Reading the interface of a nanobody designed against the SurA PpiC domain

The surface this nanobody covered lay on the PpiC domain of the chaperone SurA from Cupriavidus metallidurans. It consisted of short helical stretches, the loops beside them and the nearby start of the chain, and it mixed small hydrophobic side chains with polar and charged ones. All the structures and binding outcomes here came from computation, and none was measured.

Target sequence: PTEFNVAQILVRVPEDASDAQKAQLKTKAEGLLKQVQGGADFAELAKANSEAPEASQGGSLGFREIGRLPAVFANAVVDLQPGAVVPEVLESANGFHVVKLVS

Starting nanobody: QVQLQESGGGLVQAGGSLRLSCAASGITSDIALMAWYRQTPGKQRERIAIIFSDGDTFYVDSVKGRFTISRDDAKNTMYLQMNSLIPEDTAVYYCNLGIIDGDKFERFWGRGTQVTVSS

Backbone model:
């Protein structure tokens, strides 16, 4: 039995962002997703690009039981295989996320 | 031992409604998630609705606005209200629980209940 090690890259969207600004930031996040899907090292992309506090740790949220993950991440990863990246950019109040189930 | 019992399936005309129930027994630990899956012959089982212990819900696009998942923690029971049914909703519906037991996260499945939507 395994806890989930989920990692993220956050592209922040300010609360007052225009629709155009939000679309540009979503495109940035989608570009990062494509790089990961193409084989780029997720942890290095997180260190370089993520605006979340865990960026310096490669984006890892640490090992967490499913119930301690943010629900949007839990929903996206619960049926994934370890090592898979969520195949779409996720949205939260903070912005757009590229998310990987590390293990 | 955890056991799940689905009920409420059957035959219904297009446009109609059904309410599925999943009663769980043998629960000794926290239920972190409850979900409904469905499967048509020849296809992989698809998760269509999920509810987490904090009450957050998620649905696949094909059922959003028509289906509502809910849970009654006092009865260890979850429900799927299925409205505006269409023939494409015809499938075997399975309930699923994710339970945290100490340092393990385990998934348990019901036996499934057939839903048939006639045109």

Numbering runs sequentially along each chain, without an antibody numbering scheme. At the start, the binder's CDR2 lay against the target's A71 to N75, CDR3 reached F4, E65, I66, V78 and D79, and framework residues Y37 and R47 both met D79. A script chose the edits, all in the binder, and each trial was compared with the baseline, meaning the best design up to that point.

Trial 1 made F58M and R107K. F58 in CDR2 had rested on the target's A71, V72 and N75, while R107 in CDR3 formed a salt bridge with D79. The variant underperformed badly in silico. The model could not place it with confidence, so there were no new contacts to read. Both edits look conservative, but methionine lacks a flat ring and lysine lacks arginine's broad hydrogen-bonding head, and either loss might have mattered.

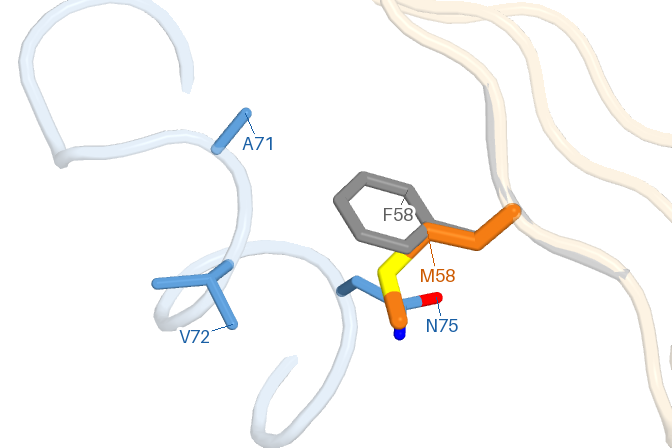
F58M overlaid on the earlier pose by target A71, V72 and N75, with the old side chain gray, the new one orange and target residues blue. Throughout, dashed lines are the polar contacts of just the one model drawn; the text counts only contacts that most of the models share.

Trial 2 combined F52H and F58I, both in CDR2. F52 had leaned on the target's A74 and N75, next to the patch under F58. By the model, this design was far less likely to bind. Again no reliable pose emerged. Replacing both phenyl rings may have stripped too much hydrophobic cover from the helix.

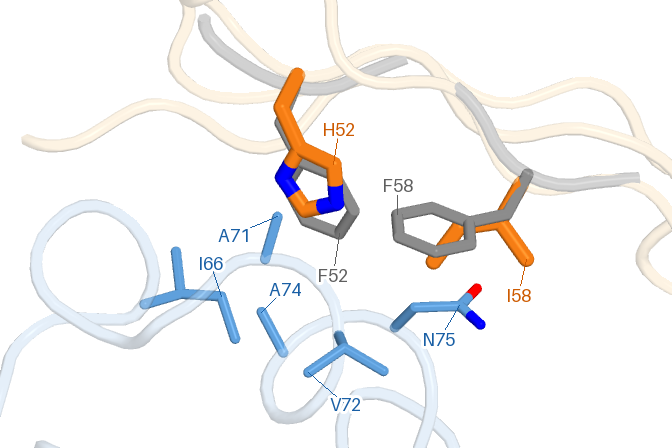
F52H and F58I overlaid on the earlier pose, near target A71, V72, A74 and N75.

Trial 3 changed CDR3 with I100T and K104D. I100 had lain against the target's E65, and K104 had no consistent partner. The pair outperformed the starting design in silico and became the baseline. T100 held no stable contact and D104 only grazed the target's T2, so the contacts explain little. Removing a greasy side chain from beside a charged one may have helped.

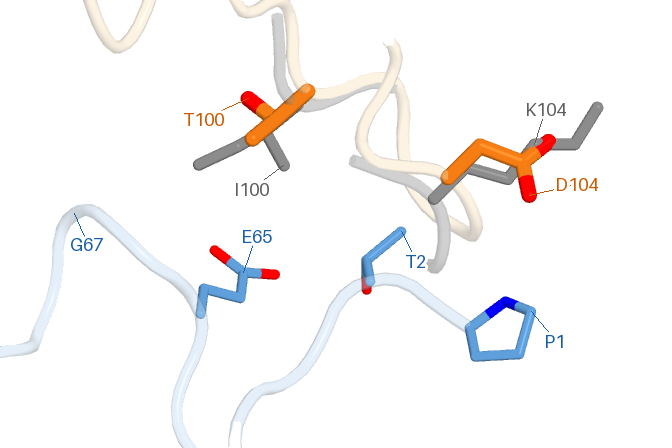
I100T and K104D, with target P1, T2, E65 and G67.

Trial 4 paired L33F in CDR1 with I50V in CDR2. L33 had just brushed the target's V78, and I50 had done the same to N75 and V78. Binding became much less likely, by the model. With no trustworthy pose, I could only guess that enlarging one side chain and trimming the other spoiled the fit near V78.

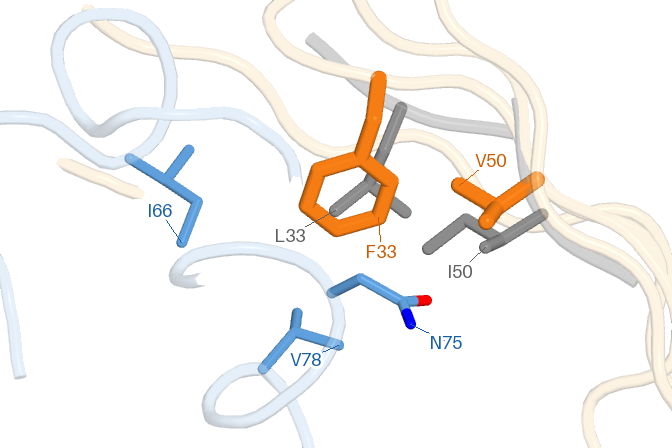
L33F and I50V, with target I66, N75 and V78.

Trial 5 introduced D56N and F58N in CDR2, where D56 had sat against the target's A71 and F58 had covered A71, V72 and N75. In silico, the result underperformed by a wide margin. N56 still lay on A71. N58 hydrogen-bonded to N75 but left A71 and V72, which suggests that a polar bond was poor compensation for hydrophobic packing, although D56N may have shared the blame.

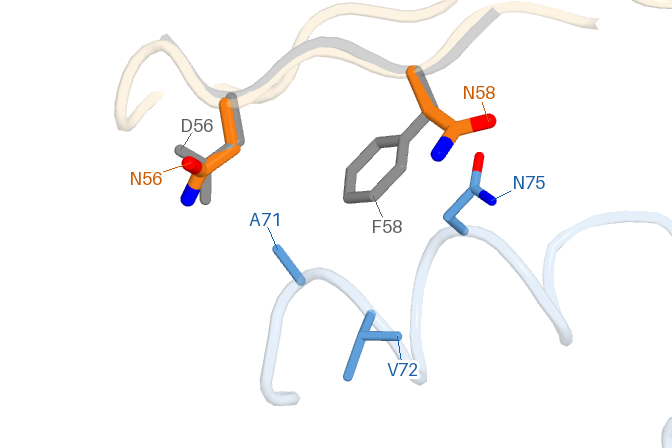
F58N and D56N, with target A71, V72 and N75.

Trial 6 made F52T and S53L in CDR2. F52 had contacted the target's A74 and N75, whereas S53 had no lasting contact. This design strongly outperformed the baseline in silico, and both edits were carried forward. T52 settled on G67 and A71. L53 lay over G67 and R68 and made a backbone-to-backbone hydrogen bond with G67.

The rest of the binder adjusted too: L33 now packed against the target's I66 and V78, and I50 against N75, while Y37 let go of D79 and F105 left F4. Glycine has no side chain to keep a partner away from its backbone, so the smaller T52 plausibly let the loop approach while leucine supplied cover. Neither edit was tested alone.

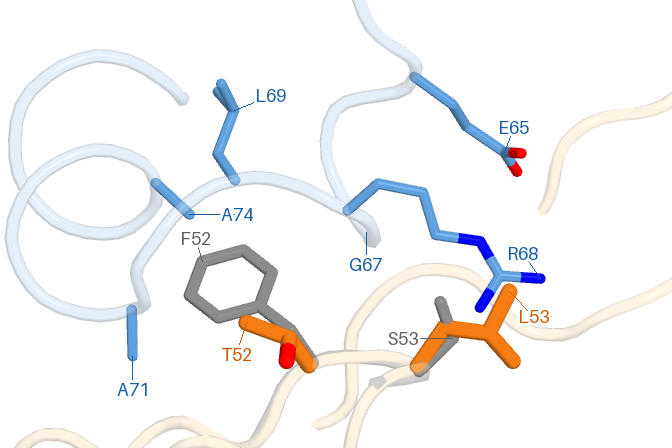
F52T and S53L, with the old binder overlaid on the new pose, near target G67, R68, A71 and A74.

Trial 7 tried L53I and T100E. L53 had its backbone bond and packing at the target's G67 and R68, and T100 by now rested on T2. The variant was about as likely to bind as the baseline, by the model, and was not kept. I53 retained the packing without the hydrogen bond. E100 touched T2 and E65, bringing two negative charges close together. Either these changes cost little or the added packing offset them.

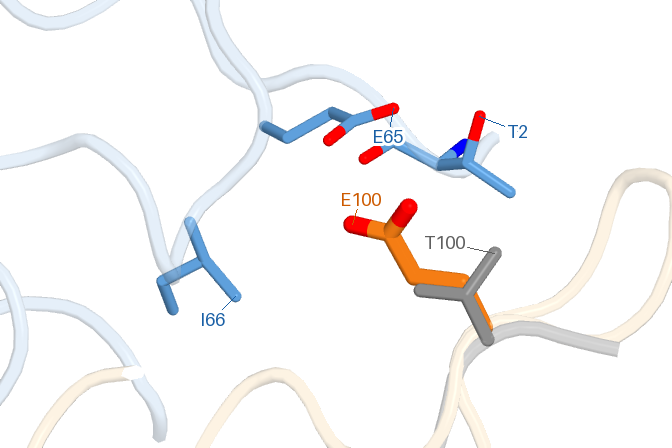
T100E, with target T2, E65 and I66.

Trial 8 combined D56N with D103L in CDR3. In this baseline D56 lay on the target's A71 and hydrogen-bonded to its backbone, while D103 only skimmed P1 and T2. The design underperformed heavily in silico. N56 lost the bond and kept just a faint touch on L69 and A71. L103 stayed peripheral, and a new bond from the binder's G102 backbone to T2 did not rescue the design. Aspartate may suit this spot because its carboxylate is a strong acceptor for a backbone NH.

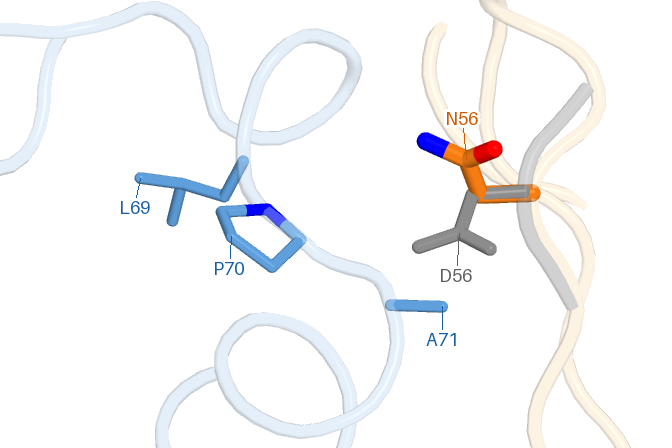
D56N, with target L69, P70 and A71.

Trial 9 put D56N, at that same A71 contact, together with F105Y. F105 in CDR3 had packed against the target's I66 and V78. The model rated this pair far less likely to bind. N56 again lost its hydrogen bond, and Y105 kept I66 but not V78. A hydroxyl may be unwelcome on that hydrophobic patch, though D56N, common to trials 5, 8 and 9, could have explained the drop by itself.

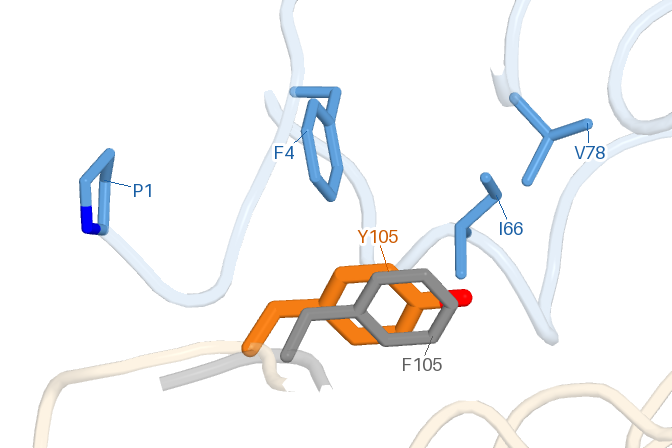
F105Y, with target P1, F4, I66 and V78.

Trial 10 made L33V and L53W. L33 had spanned the target's I66 and V78, and L53 had covered G67 and R68. The variant underperformed in silico. W53 preserved leucine's contacts, including the backbone bond, but V33 reached only I66. Elsewhere, the binder's Y37 regained its bond to D79, F105 returned to F4, and R107 bonded to the V78 backbone. Those gains were not enough, perhaps because valine was too short or tryptophan too bulky.

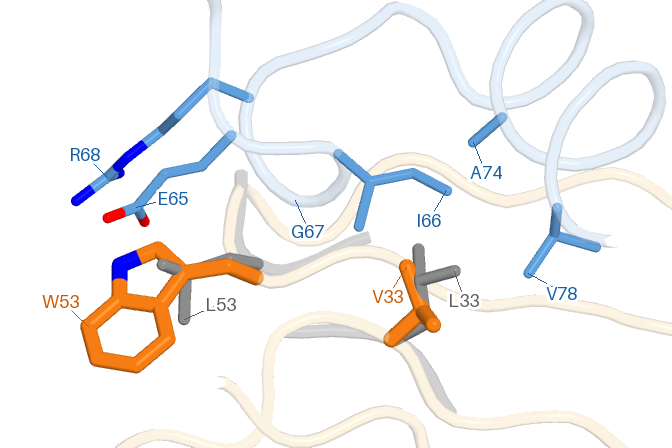
L53W and L33V, with target I66, G67, R68 and V78.

Trial 11 edited CDR3 with D104E and R107Y. D104 had only a glancing contact with the target's T2, and R107 held the salt bridge to D79. By the model, the variant was much less likely to bind. E104 remained marginal, while Y107 gave up the salt bridge and scarcely reached V78. The binder's L33 and F105 also came off V78, so the charge pair may have been holding the neighbouring hydrophobic contacts in place.

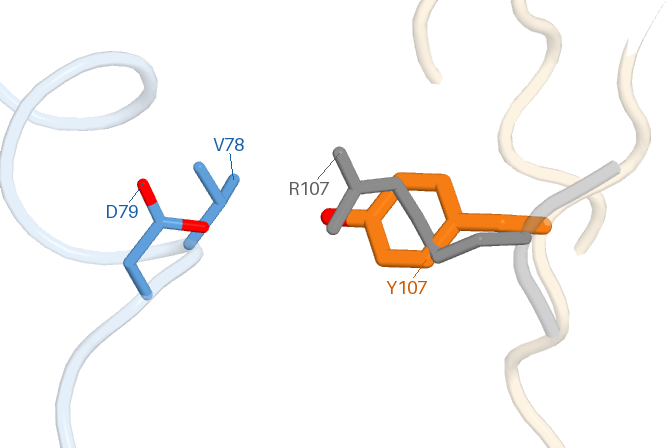
R107Y, with target V78 and D79.

Trial 12 brought in L33E and D54Y. L33 had sat on the target's I66 and V78. D54 in CDR2 had made a backbone-to-backbone bond with G67, and had packed and formed a salt bridge with R68. This design underperformed severely in silico. Its placement was uncertain, but putting a charge against a hydrophobic patch and removing a salt bridge were both plausible causes.

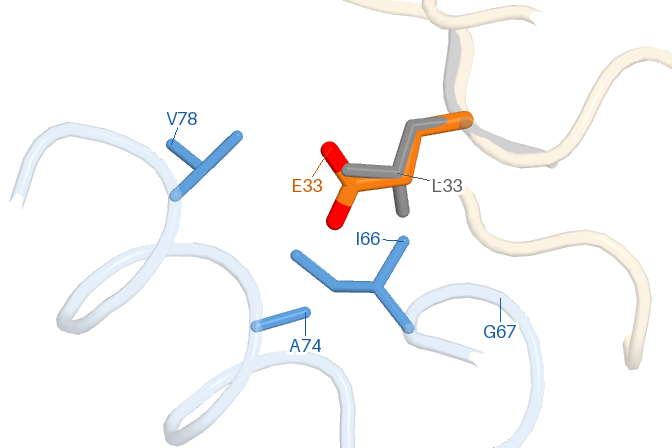
L33E overlaid on the earlier pose, near target I66, G67, A74 and V78.

Trial 13 placed threonine at two sites, L33T and F58T. The leucine had touched the target's I66 and V78, and the phenylalanine A71, V72 and N75. The model made binding far less likely. T33 lost V78, although the binder's R107 picked up packing there. T58 still met the same residues as the ring had, but a small side chain can touch the same neighbours while burying much less surface, which may have been the trouble.

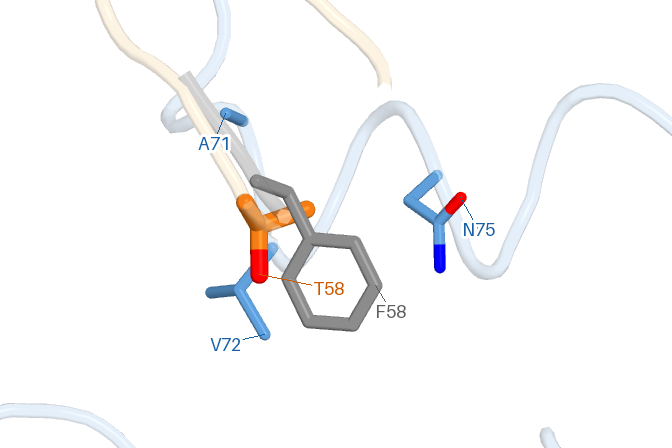
F58T, with target A71, V72 and N75.

Trial 14 made T52E and F58V. T52 had fitted against the target's G67 and A71, and F58 against A71, V72 and N75. Here the design underperformed sharply in silico. The model found no dependable arrangement. Glutamate may have been too long and too charged for the close approach at G67, and valine too small to replace the ring.

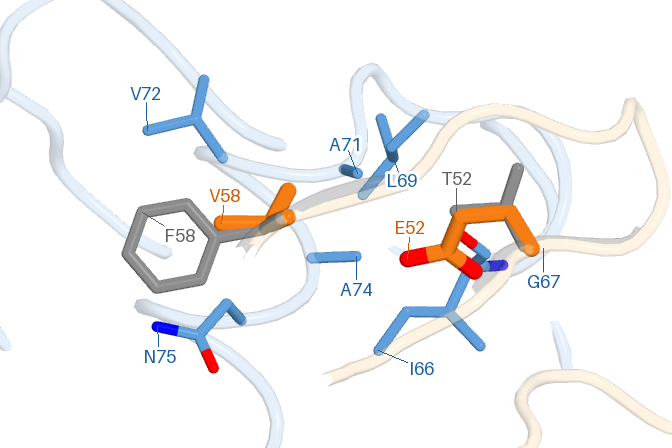
T52E and F58V overlaid on the earlier pose, near target G67, A71, V72 and N75.

Trial 15 combined A32N in CDR1 with G102S in CDR3. A32 had lightly touched the target's E65, I66 and G67, and G102 had grazed T2. This variant was more likely to bind, by the model, and became the baseline. N32 hydrogen-bonded to E65 and to the G67 backbone, putting an amide to work where a methyl group could offer no such bonds. S102 still hardly met T2, but F105 gained a backbone-to-backbone bond with P1 and packing on F4, and R107 packed on V78. N32 was the more visible contributor, though serine could have helped by reshaping CDR3.

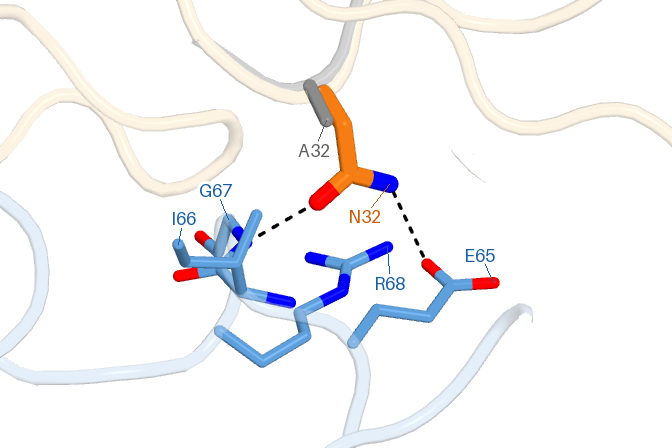
A32N, with target E65, I66, G67 and R68.

Trial 16 made L33S and F58N, replacing the leucine on the target's I66 and V78 and the ring on A71, V72 and N75. In silico it underperformed the new baseline by a large margin. S33 kept only a trace of contact with I66. N58 retained the ring's neighbours and added a hydrogen bond to N75, and the binder's Y37 returned to D79. As in trial 5, extra polar bonding apparently could not replace hydrophobic bulk.

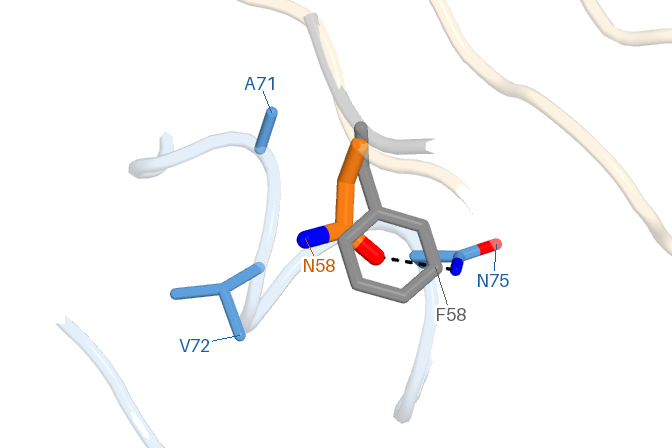
F58N, with target A71, V72 and N75.

Trial 17 paired N32F with F58M. N32 had bonded to the target's E65 and G67, and F58 had occupied its usual patch on A71, V72 and N75. The design came out far less likely to bind, by the model. M58 kept those neighbours, but F32 merely leaned on E65, with no hydrogen bonds. The backbone bonds from the binder's D54 to G67 and F105 to P1 also vanished, suggesting that the disturbance spread along the interface.

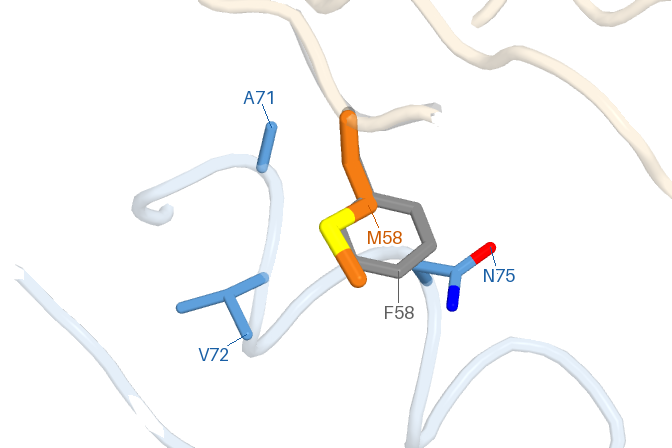
F58M, with target A71, V72 and N75.

Trial 18 made L53H and F105I. L53 had covered the target's G67 and R68, with a backbone bond to G67, while F105 had packed on F4, I66 and V78 and bonded to the P1 backbone. The variant underperformed in silico. H53 kept leucine's contacts and added a hydrogen bond to R68, but I105 left the hydrophobic patch for T2. The binder's N32 lost its bonds and R47 stopped packing on N75. Losing the ring at 105 seemed the likelier cause.

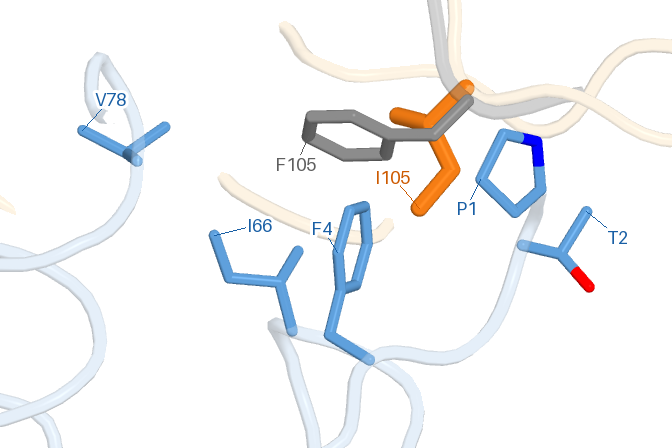
F105I, with target P1, T2, F4, I66 and V78.

The best design overall was the one from trial 15, carrying A32N, F52T, S53L, I100T, G102S and K104D. It greatly outperformed the start in silico, and its interface was predicted with confidence.

Final nanobody: QVQLQESGGGLVQAGGSLRLSCAASGITSDINLMAWYRQTPGKQRERIAIITLDGDTFYVDSVKGRFTISRDDAKNTMYLQMNSLIPEDTAVYYCNLGITDSDDFERFWGRGTQVTVSS

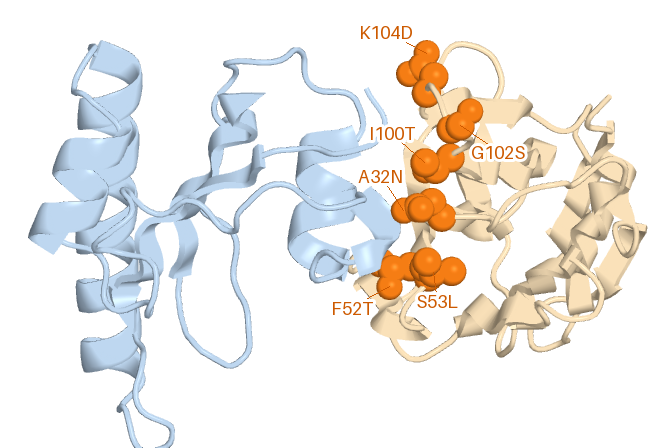
The final complex, with the target pale blue, the binder pale orange and side chains that differ from the start as orange spheres.

For this target, the predictions favored hydrophobic cover in two places: the binder's F58 on the target's A71, V72 and N75, and its L33 and F105 on I66 and V78, with F105 also reaching F4. Every variant that replaced any of these was predicted to bind less well, though always with a second edit present. Around the target's G67, they favored a small T52, an aliphatic side chain such as leucine at 53, and an amide at 32 that could bond to both E65 and the G67 backbone.

The modelled interface also matched charges, with the binder's D54 against R68 and its R47 and R107 against D79, while D56 bonded to the A71 backbone and R47 to N75. Binder positions 100 and 102 to 104 lay at the edge and gave less clear guidance. The predictions argued against shrinking the hydrophobic anchors or making them polar, turning D56 into asparagine, giving up the salt bridges, or trading broad packing for an extra hydrogen bond.